The target was a pantoate–beta-alanine ligase-like protein from flowering plants (Mesangiospermae), or possibly one domain of it: MSLPINKSLSIAKFAVQTGQVSCKELINSVMQEISESGGKIDYAEIEDQESLEAVEEIKKPIVFCIAAWFGKVRLIDDIEISV

The starting binder was a nanobody of 119 residues: QVQLAETGGGLVQPGGARTLSCAASESISSFHFIGWYRQAPGKPRELVAEIRRSGEIVYGDSLKGRFTISRDNAANTVNLQMNNLAPEDTALYYCNAVLRRRGRMQEYWGQGTQVTVSS

A model of the two together, with the target as the first chain:
Amino acid sequence: MSLPINKSLSIAKFAVQTGQVSCKELINSVMQEISESGGKIDYAEIEDQESLEAVEEIKKPIVFCIAAWFGKVRLIDDIEISV
Amino acid sequence: QVQLAETGGGLVQPGGARTLSCAASESISSFHFIGWYRQAPGKPRELVAEIRRSGEIVYGDSLKGRFTISRDNAANTVNLQMNNLAPEDTALYYCNAVLRRRGRMQEYWGQGTQVTVSS
Repeated sequence: MSLPINKSLSIAKFAVQTGQVSCKELINSVMQEISESGGKIDYAEIEDQESLEAVEEIKKPIVFCIAAWFGKVRLIDDIEISV
Repeated sequence: QVQLAETGGGLVQPGGARTLSCAASESISSFHFIGWYRQAPGKPRELVAEIRRSGEIVYGDSLKGRFTISRDNAANTVNLQMNNLAPEDTALYYCNAVLRRRGRMQEYWGQGTQVTVSS
């Protein structure tokens, strides 16, 4: 049930590894992909891995966390991305 | 393992008020999400109220204005103030929390506390 979330997060990890640094663009892309898969976004944030504060650009290790409703079930997944 | 313990349930008359409390075995300031769900007999579990680590509060669609969620860091509890209770609020109320552990978000549930609104 979290396959759409995990897939989108994996694609975002690849984008970071190939040069994407904008958190806003990554978040928007993942939100769009999940919405197209039938999810209703509840939470989508990229945070510094250590401080857990939101970041605008990816310069240090981050965590990207998504929560989304698929019908009445909320699915939660996250991915760690090192640079 | 995170432990969540609910208290404050019981019988209440329509129009009445009640405060539920959730005590956590970990610091409540460390949870990404912490809050309350409820489940009435024969219905799916639904969100009542949730506090995010940022302080953002999310309420369930049908509950705005009657219920208030708050954190008490000194007591390490998350409290749900319920006002103007009606029979449709009868349900088992669960504390729920999400905490990042071992590099992943983990979800935890309490055992629930029953609130019964009788006419």

The site was a largely acidic surface of beta strands and adjoining loops. Its strands carried Asp42, Glu47, Asp77, Asp78 and Glu80, together with Arg74 and the less polar Tyr43, Val63, Cys65, Ala67, Trp69 and Ile76. The loops contributed Gln49, Ser51, Leu52, Glu53 and Lys72. The nanobody met this surface with all three of its complementarity-determining regions (CDRs) and part of its framework. Residues are numbered sequentially along each chain, not by an antibody convention.

All structures and binding outcomes described here were computed, not measured. Each step made one substitution in the working design, the best sequence found up to that point, and was judged against it.

With R53T in place, the binder was predicted to bind the target less well. Arg53, in CDR2, had lain against the target's Leu52 and hydrogen-bonded to its backbone. The threonine variant could not be placed reliably on the target, so its contacts were unknown, but a short, branched side chain probably lacked the reach to serve this loop. The starting sequence remained the working design.

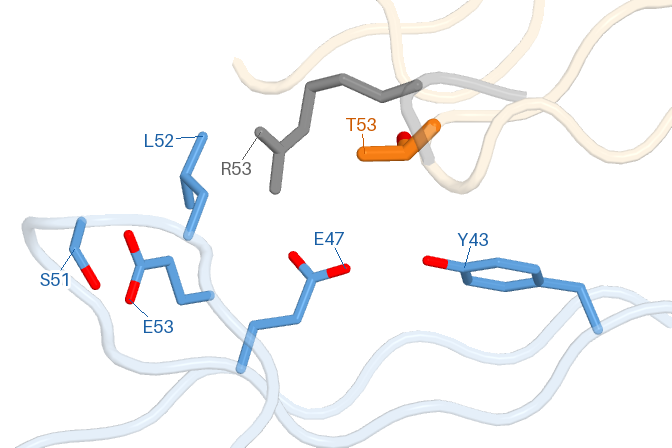
R53T near the target's Ser51, Leu52 and Glu53, with the old side chain in gray, the new one in orange and target residues in blue. Only one of the repeated predictions is pictured each time, with dashes for its possible hydrogen bonds; the text counts only contacts that most of the models share.

The model suggested that R100N greatly hindered recognition of the target. Arg100, in CDR3, had formed salt bridges with the target's Asp78 and Glu80 while resting against Val63 and Glu80. No dependable complex emerged with asparagine, which is both neutral and much shorter. It plausibly gave up the charge pairing and the nonpolar contact with little to offer in exchange, and arginine was retained.

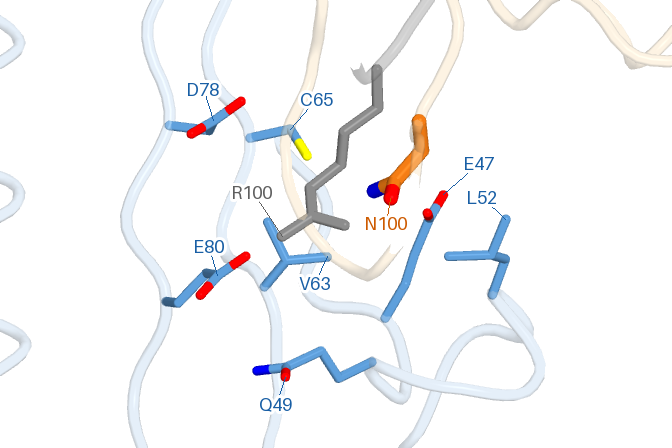
R100N with the target's Val63, Asp78 and Glu80.

The predicted outcome of R53E was a large loss of binding, and the variant had no well-defined position on the target. Glutamate cannot donate a hydrogen bond to a backbone carbonyl, as the binder's Arg53 presumably did at Leu52. It would also bring negative charge toward the target's Glu47 and Glu53, which may explain why it fared worse than threonine. The substitution was discarded.

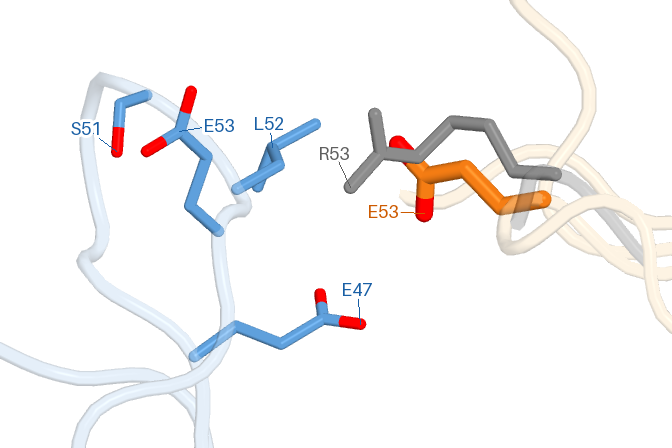
R53E laid onto the earlier design's pose, beside the target's Glu47, Ser51, Leu52 and Glu53.

When G103N was introduced, the computed binding improved. Gly103, in CDR3, had only grazed the target's Asp78 and Glu80, whereas asparagine settled against Glu80. Elsewhere, the binder's Arg52 gained contact with the target's Tyr43. A neutral polar side chain apparently made use of space that glycine had left empty, without adding negative charge to an acidic edge. This variant became the working design.

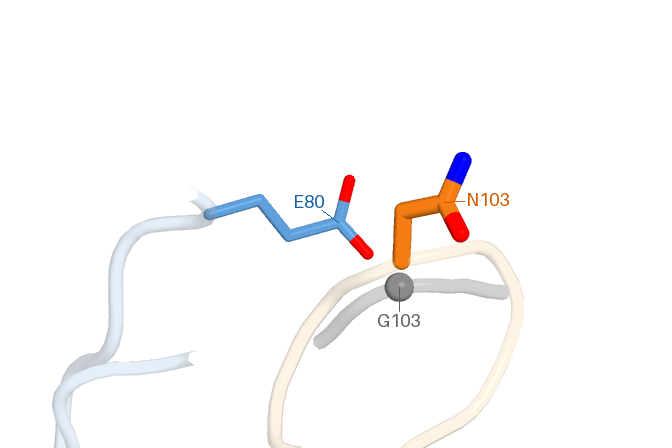
G103N beside the target's Glu80.

The M105Y variant was predicted to fall far short of the working design. Met105, in CDR3, had fitted against the target's Cys65, Ile76 and Asp78, with its backbone hydrogen-bonded to Asp78. The tyrosine variant yielded no trustworthy arrangement of the two proteins. A flexible methionine can follow the contours of a strand surface in a way that a broad, rigid ring may not, and methionine was kept.

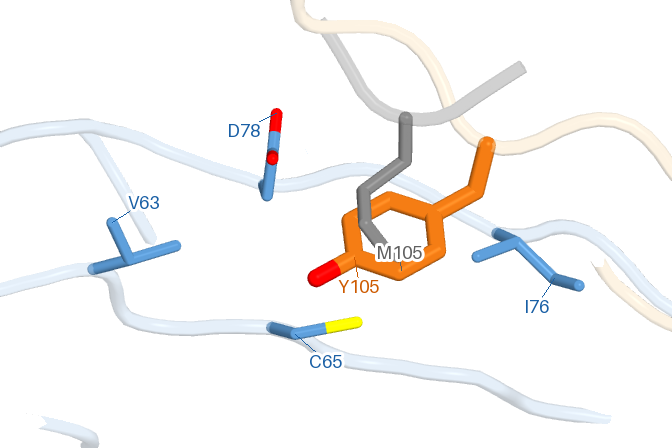
M105Y among the target's Val63, Cys65, Ile76 and Asp78.

Compared with the working design, N96S was predicted to bind better. Asn96, at the base of CDR3, had made only glancing contact with the target's Arg74, and serine made no persistent contact at all. The binder's Glu107, however, now lay against the target's Ile76. The smaller residue may have let the loop settle differently, although the contacts did not establish a cause. Ser96 joined Asn103 in the working design.

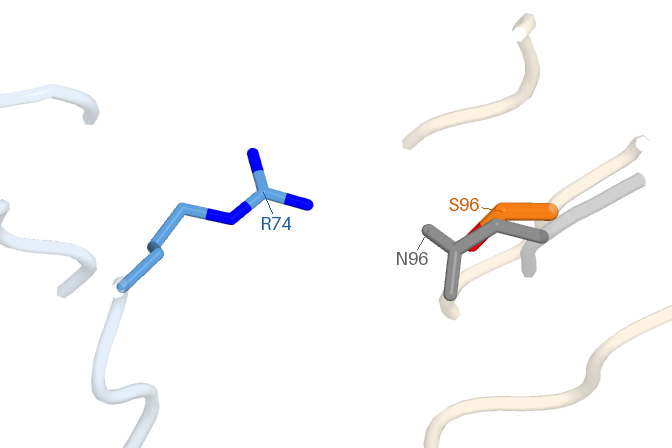
N96S near the target's Arg74.

With M105Y placed in this updated background, the binder was expected to bind far worse. The tyrosine met the target's Cys65, Ile76 and Asp78, as methionine had, but the backbone hydrogen bond to Asp78 was missing. The binder's Arg104 also lost its salt bridge to Asp77, and its Arg53 lost a hydrogen bond to the backbone of Ser51. The ring seemed to be accommodated only at the expense of contacts elsewhere, and it was not adopted.

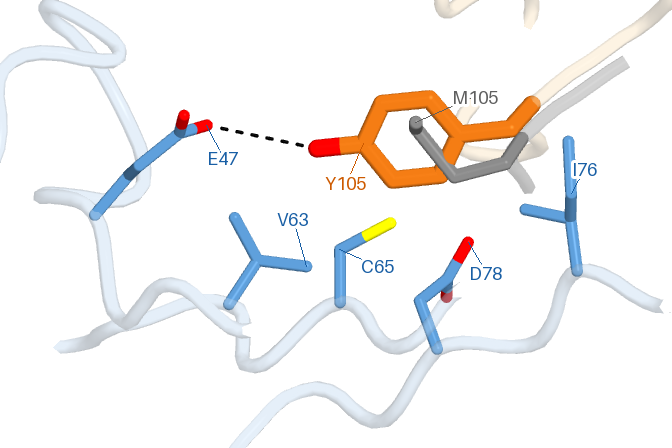
M105Y with the target's Glu47, Val63, Cys65, Ile76 and Asp78.

The model indicated that F33L severely impaired recognition. Phe33, in CDR1, had been nestled among the target's Tyr43, Ala67 and Arg74, a setting well suited to an aromatic ring, which can pair with both a tyrosine ring and a guanidinium group. The leucine variant found no reliable binding mode. Hydrophobicity alone therefore appeared insufficient here, and Phe33 stayed.

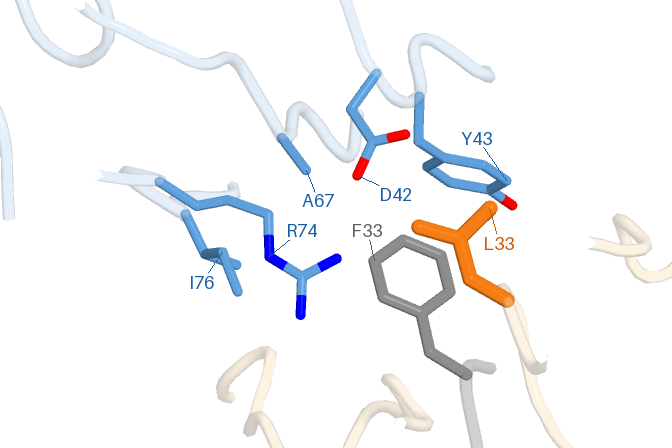
F33L among the target's Tyr43, Ala67, Arg74 and Ile76.

The computed result of R104K was no real change in binding. Arg104, in CDR3, had formed a salt bridge with the target's Asp77. Lysine preserved the positive charge but not the bridge, and merely brushed Asp78. This particular ion pair thus seemed to contribute little, as is often true of salt bridges exposed to water. With nothing gained, the working design kept arginine.

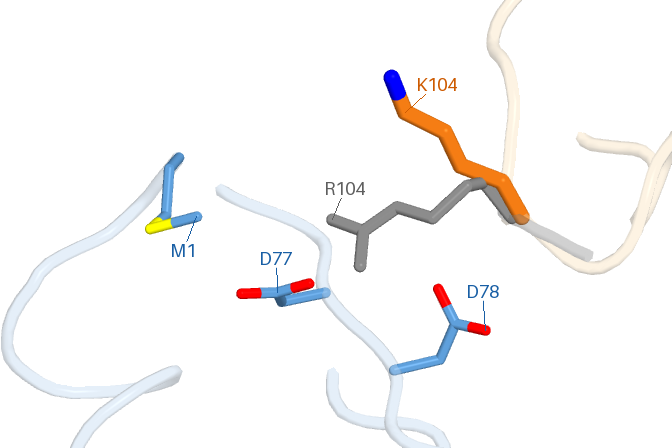
R104K near the target's Asp77 and Asp78.

On introduction of R52K, predicted binding weakened sharply. Arg52, in CDR2, had engaged the target's Asp42 through both a salt bridge and a hydrogen bond to its backbone, despite lying near the like-charged Arg74. Lysine kept the bridge and the proximity to Arg74 but lost the hydrogen bond. The binder's His32 also parted from Leu52, and its Arg53 from the Ser51 backbone. The branched guanidinium group probably fixed a geometry that charge alone could not, so Arg52 was retained.

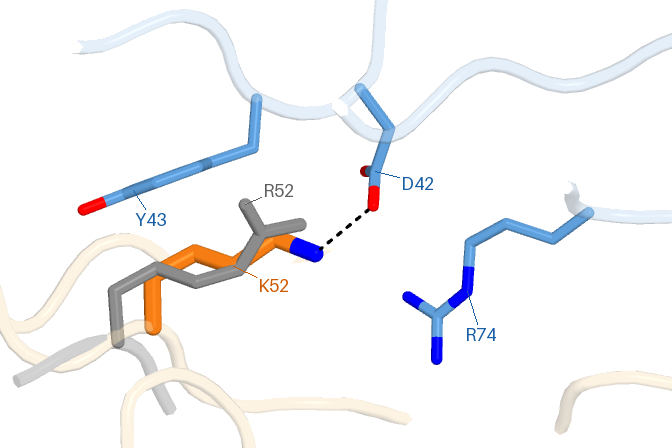
R52K with the target's Asp42, Tyr43 and Arg74.

The R100Y variant outperformed the working design in predicted binding. Tyrosine gave up arginine's salt bridges to the target's Asp78 and Glu80, but kept the contact with Val63, extended it to Gln49 and Leu52, and hydrogen-bonded to Gln49 and Glu80. The binder's Asn103 gained a hydrogen bond to Gln49 and its His32 drew against Glu47, while its Val98 left Ile76. Set beside the asparagine result, this suggested a need for size, nonpolar surface and a polar tip more than for charge. Tyr100 was carried forward.

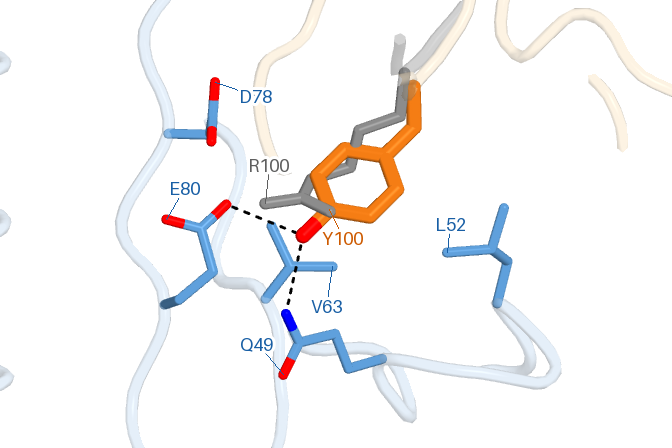
R100Y among the target's Gln49, Leu52, Val63, Asp78 and Glu80.

Against the new working design, M105Y was computed to bind worse. Here the tyrosine preserved the backbone hydrogen bond to the target's Asp78, stayed against Cys65 and Asp78, reached Val63 and hydrogen-bonded to Glu47. Yet it left Ile76, the binder's Tyr100 lost its hold on Gln49, and Phe33 lost Ala67. The ring's new contacts apparently did not repay the disturbance to its neighbors. Methionine, now favored over tyrosine in three backgrounds, remained.

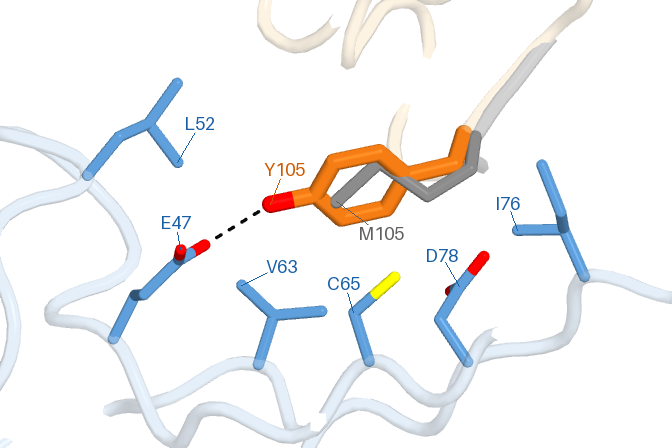
M105Y with the target's Glu47, Val63, Cys65, Ile76 and Asp78.

With R104F in place, the binder was predicted to bind less well. Phenylalanine lost the salt bridge to the target's Asp77 and only skimmed Asp78 and Glu80, while the binder's Tyr100 lost both its hydrogen bond and its close contact with Gln49. Because lysine had shed the same bridge harmlessly, the likelier cause was a bulky hydrophobic ring that suited the carboxylates poorly and unsettled CDR3. It was not kept.

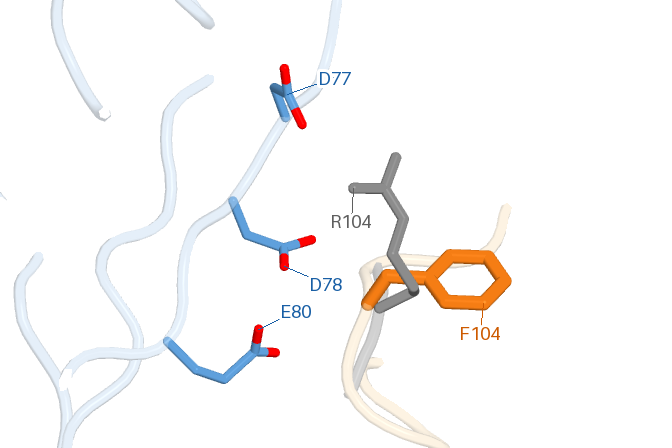
R104F beside the target's Asp77, Asp78 and Glu80.

The model suggested that F33D strongly hindered recognition. In the working design, the binder's Phe33 covered the target's Ile76 as well as Tyr43, Ala67 and Arg74. With aspartate, no credible complex was obtained. Any attraction to Arg74 was presumably outweighed by the loss of the ring and the cost of placing a carboxylate on a largely nonpolar patch. Phenylalanine again stayed.

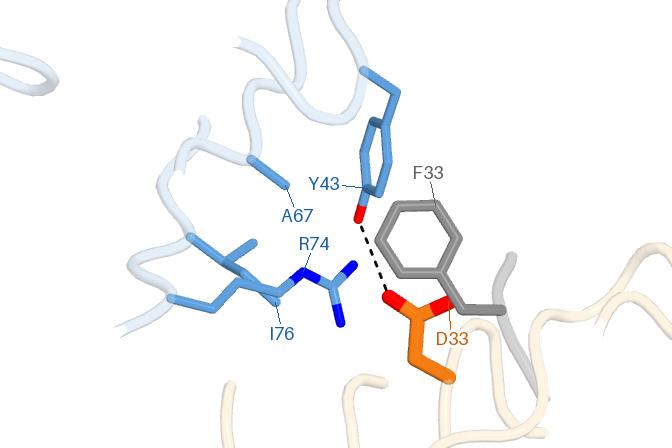
F33D among the target's Tyr43, Ala67, Arg74 and Ile76.

The predicted outcome of H32L was essentially unchanged binding. His32, in CDR1, had hydrogen-bonded to the target's Glu47 and rested against Glu47 and Leu52, whereas leucine made only light contact with Tyr43, Glu47 and Cys65. The binder's Met105 gained contact with Asp77, but Phe33 lost Ile76 and Asn103 lost its hydrogen bond to Gln49. The contacts did not explain why these losses cost so little. Histidine was left in place.

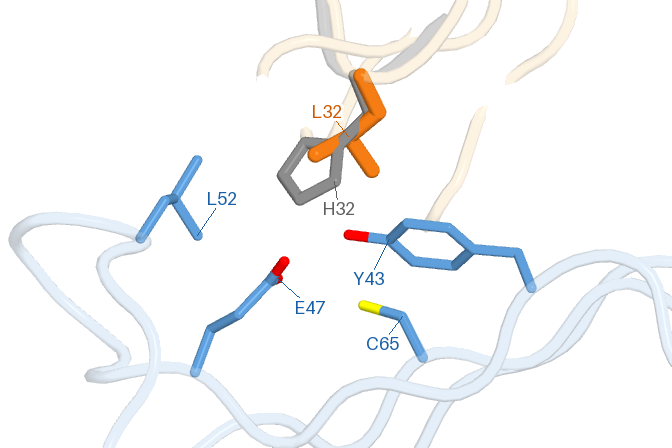
H32L near the target's Tyr43, Glu47, Leu52 and Cys65.

When R104H was introduced, computed binding stayed about the same. Histidine exchanged the salt bridge to the target's Asp77 for a hydrogen bond to the adjacent Asp78. Like lysine, it offered a polar group compatible with these carboxylates, which suggested that the exact partner mattered little. The working design was unchanged.

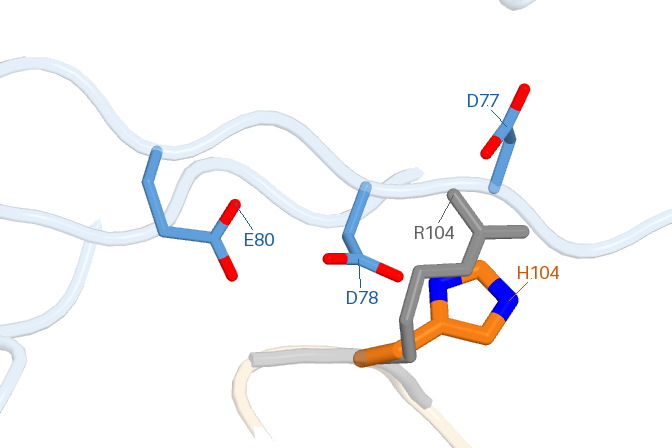
R104H near the target's Asp77, Asp78 and Glu80.

The Y100G variant was predicted to bind far more weakly than the working design, and its placement on the target was uncertain. Glycine removed the side chain that had spanned the target's Gln49, Leu52 and Val63 and hydrogen-bonded to Gln49 and Glu80. It may also have loosened CDR3. As with asparagine, a small residue seemed unable to fill this part of the site, and Tyr100 was retained.

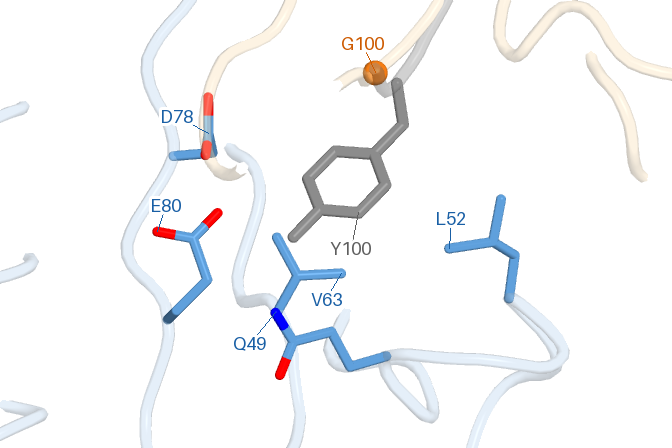
Y100G laid onto the earlier design's pose, with the target's Gln49, Leu52, Val63 and Glu80.

Relative to the working design, R104Y was expected to bind worse. Tyrosine gave up the salt bridge to the target's Asp77 and made only slight contact with Asp78. As with phenylalanine, the binder's Tyr100 no longer lay against Gln49. A hydroxyl group thus did not appear to make a six-membered ring acceptable here, although the smaller, more polar histidine had been tolerated. Arg104 stayed.

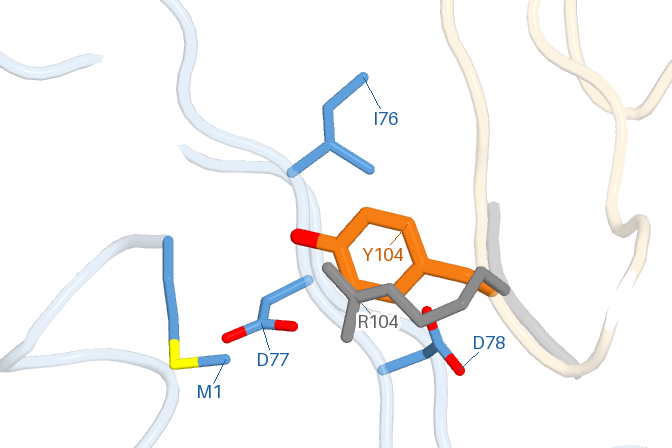
R104Y near the target's Ile76, Asp77 and Asp78.

With E107P in place, the binder was predicted to bind less well. Glu107, near the end of CDR3, had no lasting contact with the target in this background, and neither did proline. The only contact lost was between the binder's His32 and the target's Glu47, which hardly accounted for the result. Proline may have distorted the loop by restricting its backbone and removing an amide hydrogen. The substitution was rejected.

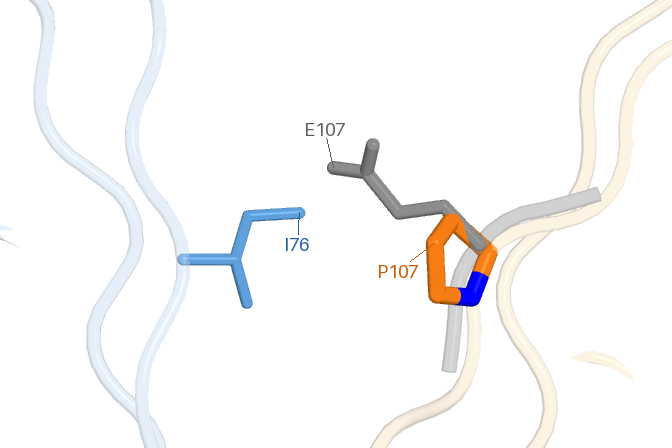
E107P near the target's Ile76.

The best design overall combined G103N, N96S and R100Y, all in CDR3. It was predicted to bind far better than the starting nanobody, with a confidently modelled interface.

Its sequence was: QVQLAETGGGLVQPGGARTLSCAASESISSFHFIGWYRQAPGKPRELVAEIRRSGEIVYGDSLKGRFTISRDNAANTVNLQMNNLAPEDTALYYCSAVLYRRNRMQEYWGQGTQVTVSS

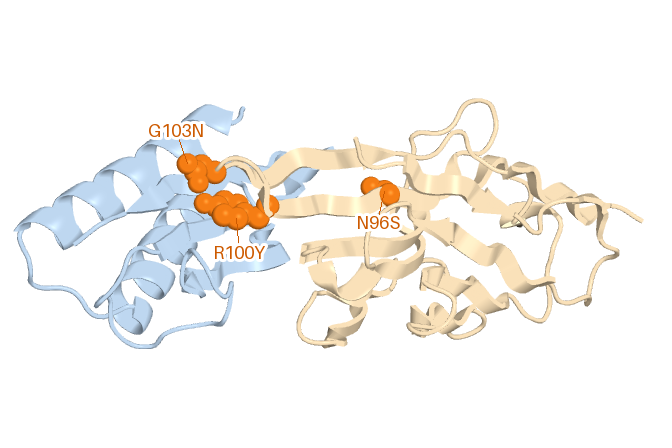
The final complex, with the target in pale blue, the binder in pale orange and the side chains that differ from the start as orange spheres.

Taken together, the predictions favored a binder anchored by a few well-fitted side chains. Position 33 called for phenylalanine over the target's Tyr43, Ala67, Arg74 and Ile76. Position 100 called for a large residue with a polar tip, best met by tyrosine reaching Gln49, Leu52, Val63 and Glu80, and position 105 for a flexible methionine along Cys65, Ile76 and Asp78. Arginine was preferred at 52, facing Asp42, and at 53, facing the backbone of Ser51 and Leu52. Asparagine at 103 and serine at 96 improved predicted binding around these anchors. The binder's Tyr37, Pro44, Leu47 and Glu50 met the target's Trp69, Lys72 and Arg74, but were never varied.

There was more latitude at position 32, which accepted leucine, and at 104, which accepted lysine or histidine. The predictions argued against leucine or aspartate at 33, lysine at 52, threonine or glutamate at 53, small residues at 100, phenylalanine or tyrosine at 104, tyrosine at 105 and proline at 107. Acidic though the site was, they favored side chains whose shape and hydrogen bonding matched it over positive charge alone.